# Substitutions in a minibinder against a Variovorax DUF2846 protein

The target is a DUF2846 domain-containing protein from Variovorax boronicumulans.

Target sequence: MTALAGLVLVGCSATGPQFKPVSLGLDEGAVVYVYRNDQFKNSAMSVPVLVDENLVGKLANSGYLAIPVTQGQHLVRLDLKEYRGFAGVPLQAQRGESIYLRLDSSYVESGAVGTRSFRLTRLPEALASPEIALTKDSK

Starting binder sequence: QRDFEGFQNSDSLPKGGEEEHMYYAYWLYRRGDKKELEKFAKKVEPYEEYPEVKELLKFFLSN

This is the structural model for those sequences.
Amino acid sequence: MTALAGLVLVGCSATGPQFKPVSLGLDEGAVVYVYRNDQFKNSAMSVPVLVDENLVGKLANSGYLAIPVTQGQHLVRLDLKEYRGFAGVPLQAQRGESIYLRLDSSYVESGAVGTRSFRLTRLPEALASPEIALTKDSK
Amino acid sequence: QRDFEGFQNSDSLPKGGEEEHMYYAYWLYRRGDKKELEKFAKKVEPYEEYPEVKELLKFFLSN
């Protein structure tokens, strides 16, 4: 029982099934995929993701979320309580659309002080596909 | 704890990067401050280097 807490990296990396695209049958909305590459420096915490101010999941290292949305305007953002900036993307979702957002974080050191920043970036499917294919469901 | 009075009291766009301006827009949106959102959108409009801020403000003013 003691090994569970030390080496499992719970909450660090996603543990769900590997990426699988969502089919929207007769629902006629869009799917927003939010994903995060495997990044050693940023693997410690899952990041809450909000769509239209509602929590839709927490995005772990090397994870993705697939979020069905209605056609129309939506805001996807990170819930970063201590972060002094904005990380989010407004969207105009079209029926049948697959939208890809990548979460990036960076860490810049200046002397003894480091600054972490976060960004959501919308990418074309051609750029997102090879990256998100390596991720796991992060619900 | 933080206020943006410099953003509100200036006739010109305050110095800062696009991320800081997006945060100010979001801060106004959370407060329901549609009047200041509209004022800020007008301040940003002449600047070509803030396309994401403009898109965000357009969203906030429509919702």
């Amino acid at each position: 029982m003691t090994a569970l807490a030390g080496l499992v990296l719970v909450g660090c990396s996603a543990t769900g099934p590997q990426f699988k695209p969502v089919s929207l049958g007769l629902d006629e909305g869009a799917v927003v995929y939010v994903y995060r590459n495997d990044q050693f420096k940023n693997s410690a915490m899952s990041v809450p993701v909000l769509v239209d101010e509602n929590l839709v999941g927490k995005l772990a290292n090397s994870g993705y979320l697939a979020i069905p949305v209605t056609q129309g305007q939506h805001l996807v953002r990170l819930d970063l309580k201590e972060y002094r900036g904005f990380a989010g993307v407004p969207l105009q979702a079209q029926r049948g659309e697959s939208i890809y957002l990548r979460l990036d974080s960076s860490y810049v050191e200046s002397g003894a002080v480091g600054t972490r920043s976060f960004r959501l970036t919308r990418l074309p499917e051609a750029l997102a596909s090879p990256e998100i294919a390596l991720t796991k469901d992060s619900k | 704890q933080r206020d943006f009075e410099g953003f509100q009291n200036s006739d010109s766009l305050p110095k800062g990067g696009e991320e800081e301006h997006m945060y100010y827009a979001y801060w106004l949106y959370r407060r329901g401050d549609k009047k200041e959102l509209e004022k800020f959108a007008k301040k940003v409009e002449p600047y070509e280097e803030y396309p994401e801020v403009k898109e965000l403000l357009k969203f906030f003013l429509s919702n």

Every structure and outcome here comes from computation, and no affinity has been measured.

## G17I and Y23E

The modelled interface improves greatly with G17I and Y23E. On binder helix 2, Y23 lies across the target's R84–G85–F86 loop, whereas E23 stays against G85 and hydrogen-bonds to its backbone. A carboxylate plausibly suits this spot because glycine leaves its backbone accessible. I17, in a binder loop, adds a light touch on target V108, and binder E19 gains a salt bridge to target R119. The substitutions share the credit, and this mutant becomes the incumbent.

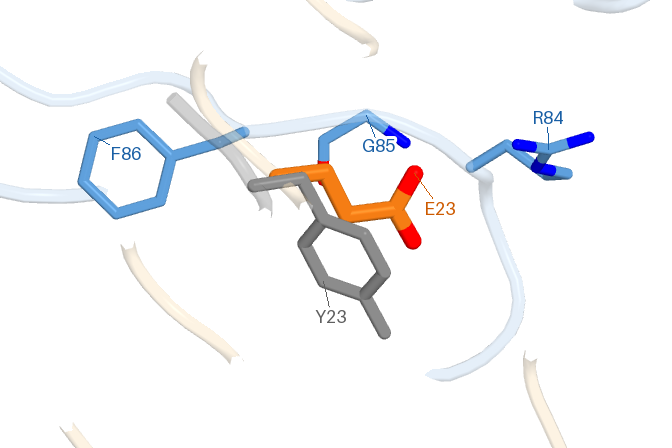
Y23E beside target R84, G85 and F86, with the old side chain gray, the new one orange and target residues blue. The close-ups each come from a single predicted structure, whose polar contacts are dashed; the text goes by what most predictions agree on, which may be fewer bonds.

## E18G, E55R and F59Y

Together, E18G, E55R and F59Y are predicted to weaken binding sharply. Glycine removes E18's salt bridge to target R119 and may loosen helix 2. On helix 4, R55 only grazes target P90, where E55 packs, while Y59 keeps the phenylalanine's contacts with target Q73, H74, L75 and P90. Binder R2 also leaves target R84. The cost cannot be assigned to any one change.

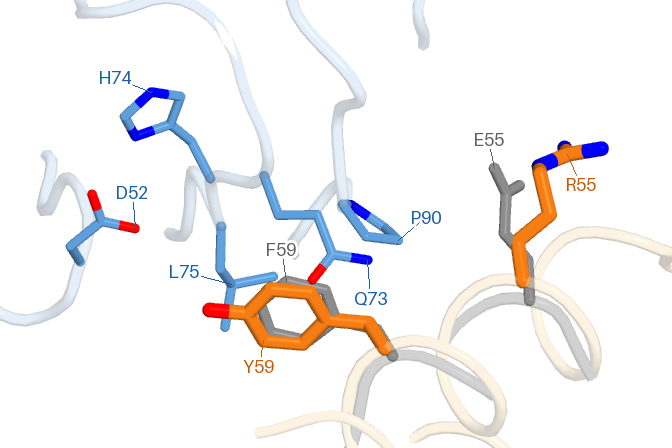
F59Y and E55R with target D52, Q73, H74, L75 and P90.

## I17Y and F59D

The mutant carrying I17Y and F59D is a far poorer predicted binder, with no reliable placement on the target. I17 has little contact to lose, but F59 covers the strand surface around target L75 and P90. A short, charged aspartate seems ill suited to that nonpolar patch.

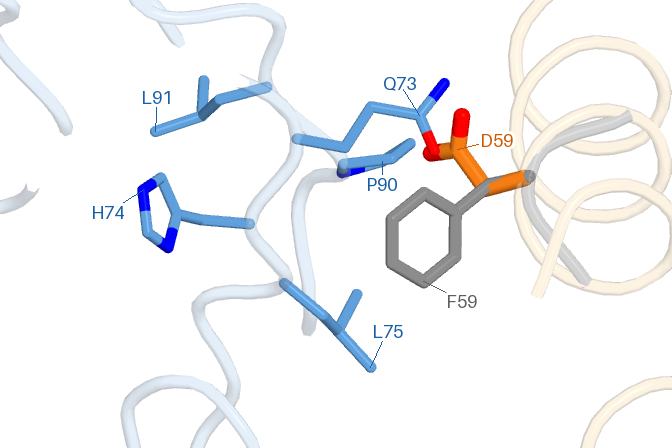
F59D, superposed on the earlier pose, with target Q73, H74, L75, P90 and L91.

## E19L, E23Q and F59Y

With E19L, E23Q and F59Y, the modelled interface deteriorates. L19 trades the salt bridge to target R119 for packing on G85. Q23 merely brushes the target loop, losing the backbone hydrogen bond despite its similar shape. Y59 holds target L75 and P90 but lets go of Q73 and H74. New packing of binder R30 on target E53, and binder F60 on target F86, evidently does not compensate.

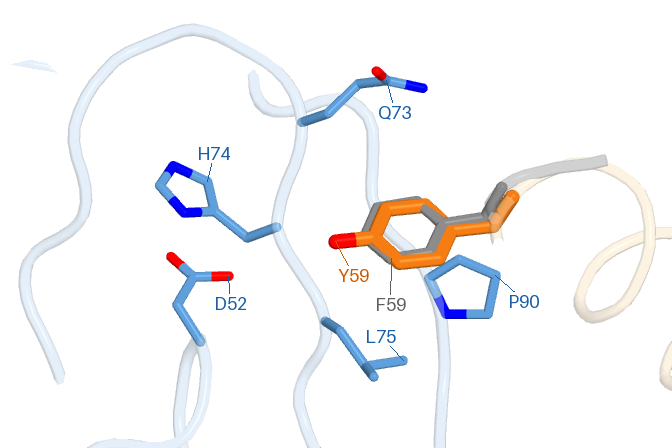
F59Y with target D52, Q73, H74, L75 and P90.

## E23I, Y26K and E55Y

E23I, Y26K and E55Y give a much poorer predicted binder whose position is uncertain. In the incumbent, Y26 on helix 2 hydrogen-bonds to target E53 and R77 and packs against R77 and F86. Lysine would remove that ring and bring positive charge near R77. Isoleucine cannot reproduce E23's hydrogen bond, and tyrosine adds bulk beside target P90.

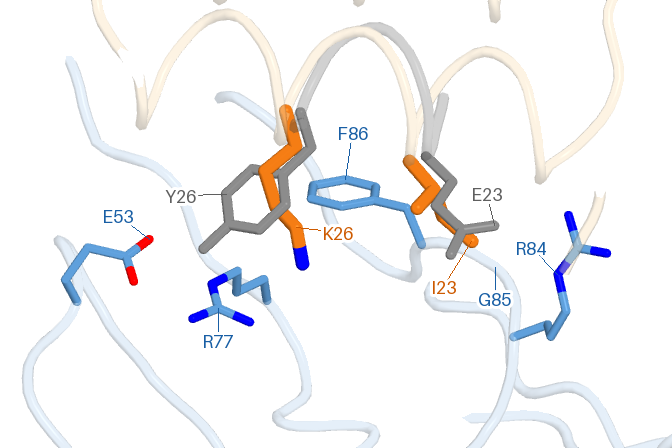
Y26K and E23I, superposed on the earlier pose, with target E53, R77, R84, G85 and F86.

## E20D and E52D

Shortening both acids, E20D and E52D, is predicted to strengthen binding. Position 20, on helix 2, shifts its faint contact from target R84 to G85. Binder position 52, on helix 4, has no persistent partner in either model, and binder R2 stops packing on R84. These contacts do not explain the gain, but both aspartates pass into the new incumbent.

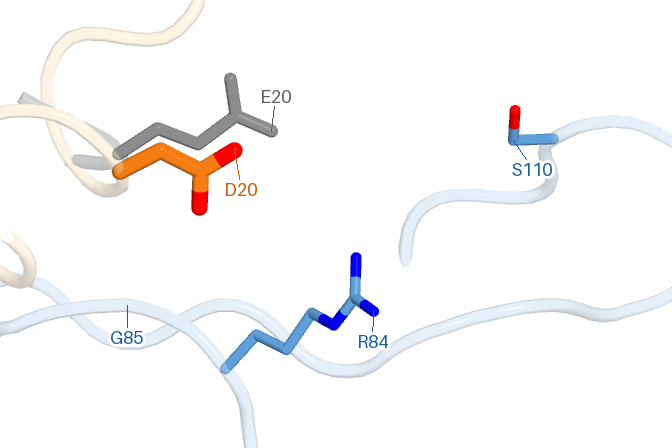
E20D with target R84, G85 and S110.

## R30T, F59D and F60Y

Predicted binding weakens greatly with R30T, F59D and F60Y, and no dependable complex emerges. Threonine removes a positive charge near target R77, and F60 only skims target L75 to begin with. The likeliest culprit is again the loss of F59's ring, although the substitution is not isolated.

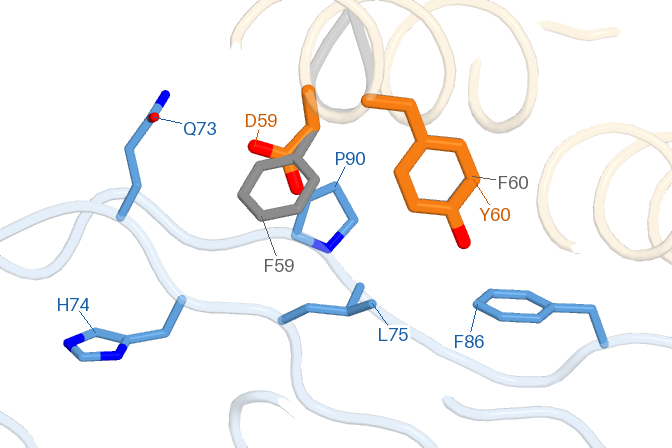
F59D and F60Y, superposed on the earlier pose, with target Q73, H74, L75, F86 and P90.

## E23K, R30A and L56I

The modelled interface deteriorates severely with E23K, R30A and L56I, leaving the binder's placement unresolved. Lysine cannot accept a hydrogen bond from the target's G85 backbone. L56, on helix 4, packs on target F86 and P90, and beta-branched isoleucine may fit there less well. Removing R30's charge from near target R77 brings no rescue.

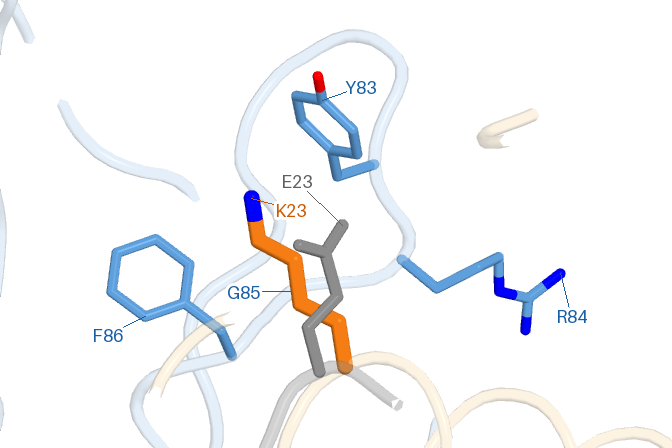
E23K with target Y83, R84, G85 and F86.

## M22I and L56Y

M22I with L56Y makes a far poorer predicted binder, again without a trustworthy pose. M22 and L56 both meet target F86, from helices 2 and 4 respectively. One substitution adds branching and the other a large ring, so I suspect this site needs a particular shape as well as hydrophobicity.

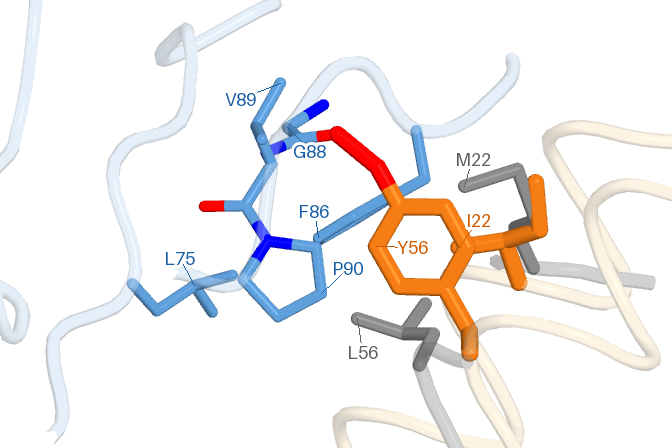
L56Y and M22I with target L75, F86, G88, V89 and P90.

## E23Q, Y26R and E55L

Combining E23Q, Y26R and E55L is predicted to weaken binding drastically, and the model cannot place the binder with confidence. Arginine replaces the ring lying against target R77 and F86 with a charge that R77 should repel. Glutamine neutralizes the group facing target G85. Leucine looks reasonable beside target P90, but its own effect is hidden.

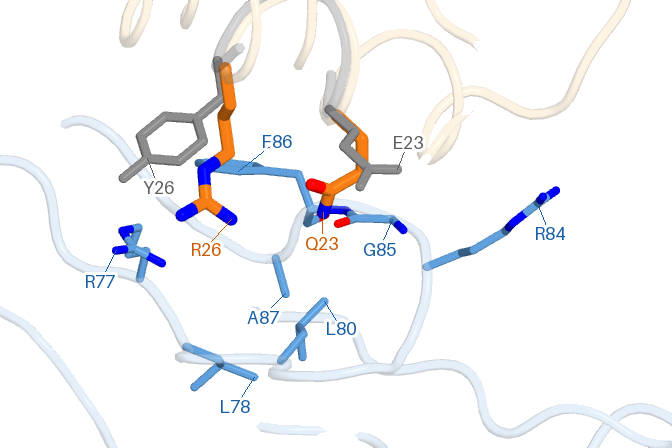
Y26R and E23Q, superposed on the earlier pose, with target R77, L78, L80, R84, G85, F86 and A87.

## E19Y, D20N and E23P

E19Y, D20N and E23P yield a much poorer predicted binder with no settled orientation. E19 and D20 touch the target only lightly in this incumbent, but the mutant strips their negative charge from an arginine-rich neighborhood. Proline removes the side-chain hydrogen bond to target G85 and probably distorts helix 2.

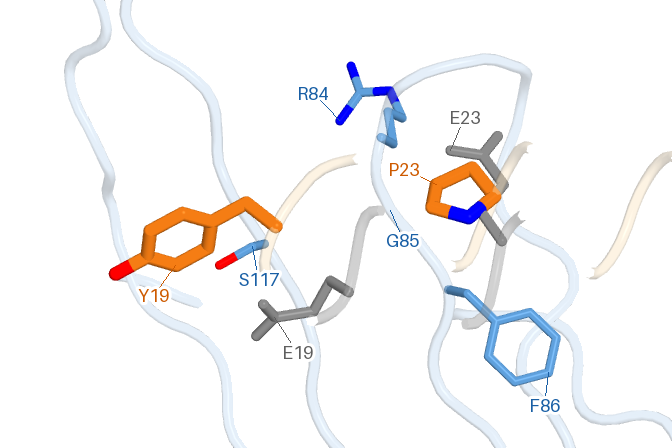
E23P and E19Y with target R84, G85, F86 and S117.

## D3L and Y26W

The modelled interface deteriorates with D3L and Y26W. W26 still packs on target R77 and F86, but the hydrogen bonds to E53 and R77 disappear. L3, in a binder loop, just reaches target R84, where D3 has no lasting contact. This suggests that tyrosine's hydroxyl matters alongside its ring, though D3L may contribute.

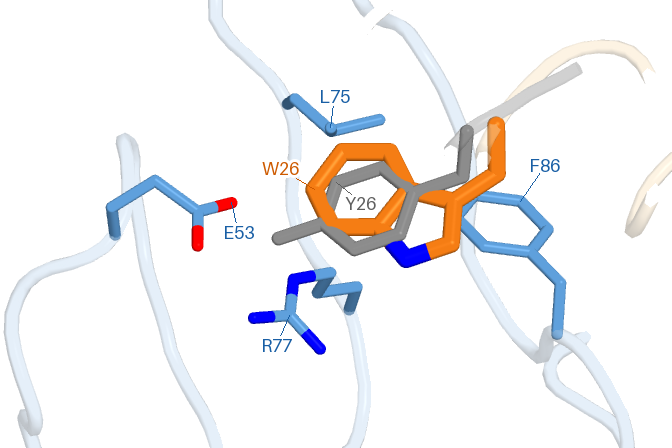
Y26W with target E53, L75, R77 and F86.

## E23R and N63Q

Pairing E23R with N63Q is predicted to weaken binding. At the binder's C terminus, Q63 preserves the hydrogen bond to target Q73. R23 still rests on target G85 but loses the bond to its backbone, making position 23 the more probable source of the loss.

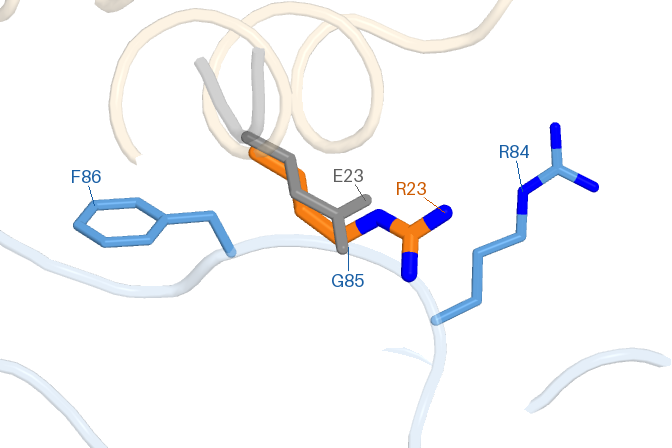
E23R with target R84, G85 and F86.

## F7Y, L57I and K58E

F7Y, L57I and K58E produce a better predicted binder, which becomes the incumbent. Neither position 7 on helix 1 nor positions 57 and 58 on helix 4 consistently touch the target, before or after. An effect on the binder's fold or overall charge is possible, but direct contacts offer no explanation.

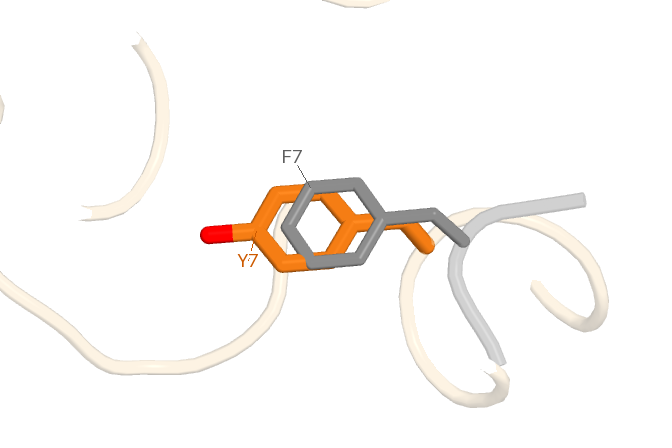
F7Y, with no target residue close enough to be drawn.

## E19S and R30K

Predicted binding is essentially unchanged by E19S and R30K. The incumbent's E19 forms a salt bridge to target R119 and a backbone-to-backbone hydrogen bond with F86, and serine keeps only the latter. K30 gives up R30's salt bridge to target E53 but also escapes its unfavorable proximity to R77. Binder I17 slips off target V108. These contacts appear dispensable, and the incumbent stays.

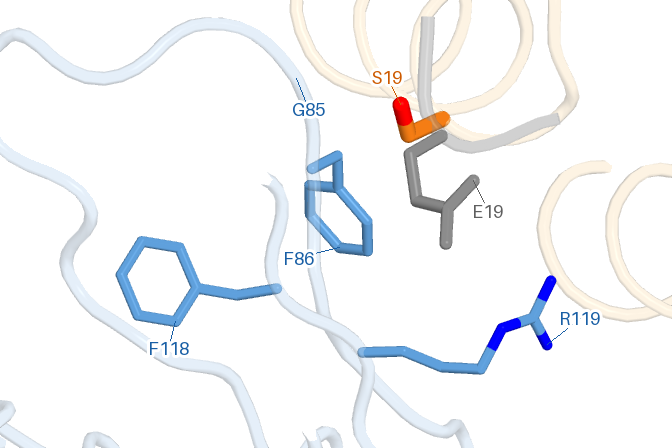
E19S with target G85, F86, F118 and R119.

## E19S and V53L

The modelled interface holds about level with E19S and V53L. S19 keeps the main-chain bond to target F86 and adds a further hydrogen bond to that backbone. Binder position 53, on helix 4, stays clear of the target. Binder R2 regains target R84, while I17, E18 and F60 lose their contacts with target V108, R119 and L75, respectively. Even E18's salt bridge thus seems expendable here. Neither substitution is carried forward.

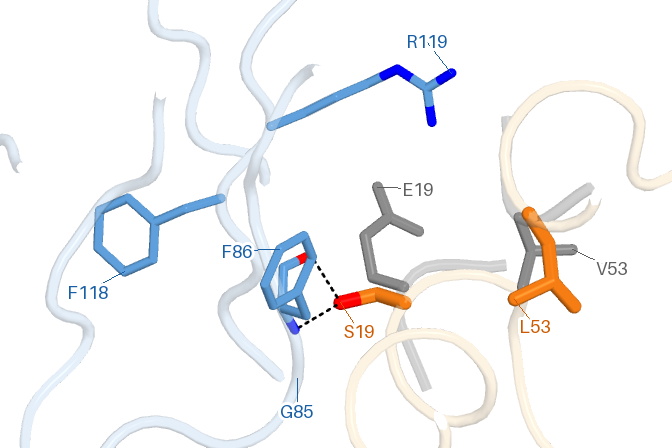
E19S and V53L with target G85, F86, F118 and R119.

## M22N and F59M

M22N with F59M is predicted to weaken binding greatly. N22 still packs on target F86 and gains a hydrogen bond to its backbone, while M59 retains target Q73, L75 and P90 but loses H74. Binder E19 and D20 add packing on the target loop. The new contacts seem a poor exchange for methionine's nonpolar reach at 22 and a flat ring at 59.

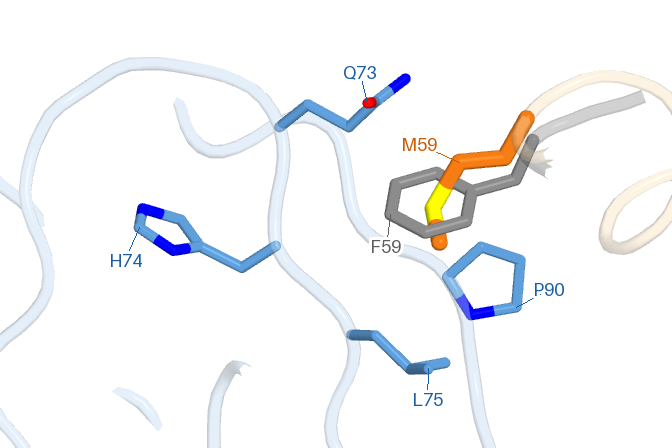
F59M with target Q73, H74, L75 and P90.

## E19R and E23F

E19R and E23F leave a far poorer predicted binder that cannot be positioned reliably. Arginine turns an attraction to target R119 into a likely repulsion, which serine does not do. Phenylalanine offers no hydrogen bond to the target's G85 backbone.

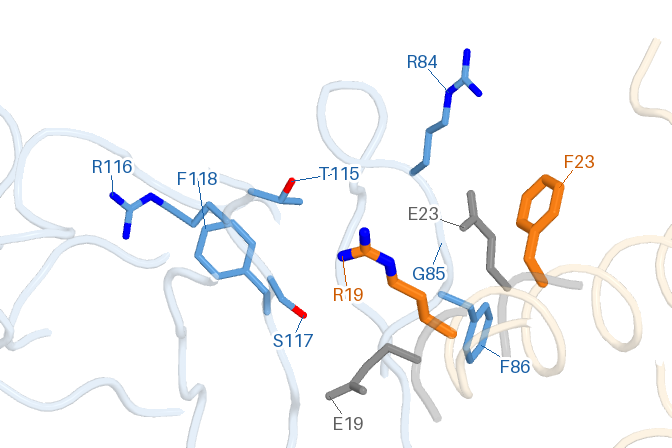
E19R and E23F with target R84, G85, F86, T115, R116, S117 and F118.

## The final design

The best design carries F7Y, G17I, E20D, Y23E, E52D, L57I and K58E. It is a far better predicted binder than the start, and its interface is modelled with confidence.

Final binder sequence: QRDFEGYQNSDSLPKGIEEDHMEYAYWLYRRGDKKELEKFAKKVEPYEEYPDVKELIEFFLSN

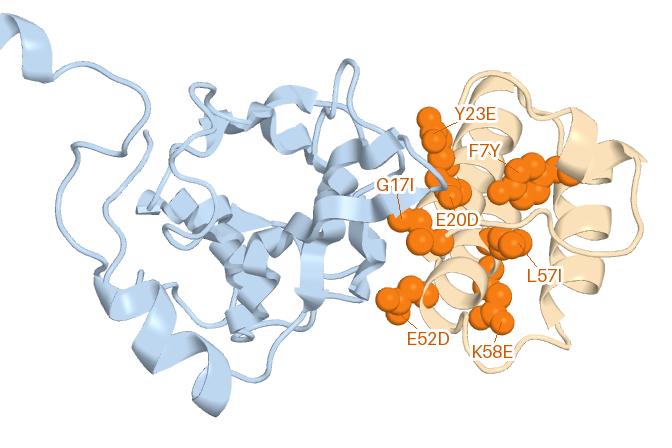
The final complex, with the target pale blue, the binder pale orange and side chains that differ from the start as orange spheres.

## What this target wants

The predictions favor a binder that grips the target's G85–F86 loop and covers the neighboring strands. On binder helix 2, that means glutamate at 23 for the G85 backbone, methionine at 22 against F86, and tyrosine at 26 to pack on R77 and F86 while hydrogen-bonding to E53 and R77. On helix 4, it means leucine at 56 against F86 and P90, and phenylalanine at 59 across Q73, H74, L75 and P90. Every replacement of these residues scores among the poorer predicted binders, though always alongside other substitutions.

Acids suit the periphery. In the final model, binder E18, E19 and D52 pair with target R119, and D20 pairs with target R84. Some of these bridges seem optional, since serine is tolerated at 19, and lysine at 30 and glutamine's hydrogen bond at 63 suggest further latitude at the edges.

The predictions argue against positive charge at binder positions 19, 23 and 26, aspartate at 59, and added bulk or branching at 22 and 56. Even conservative swaps, such as Y26W and F59Y, call for caution.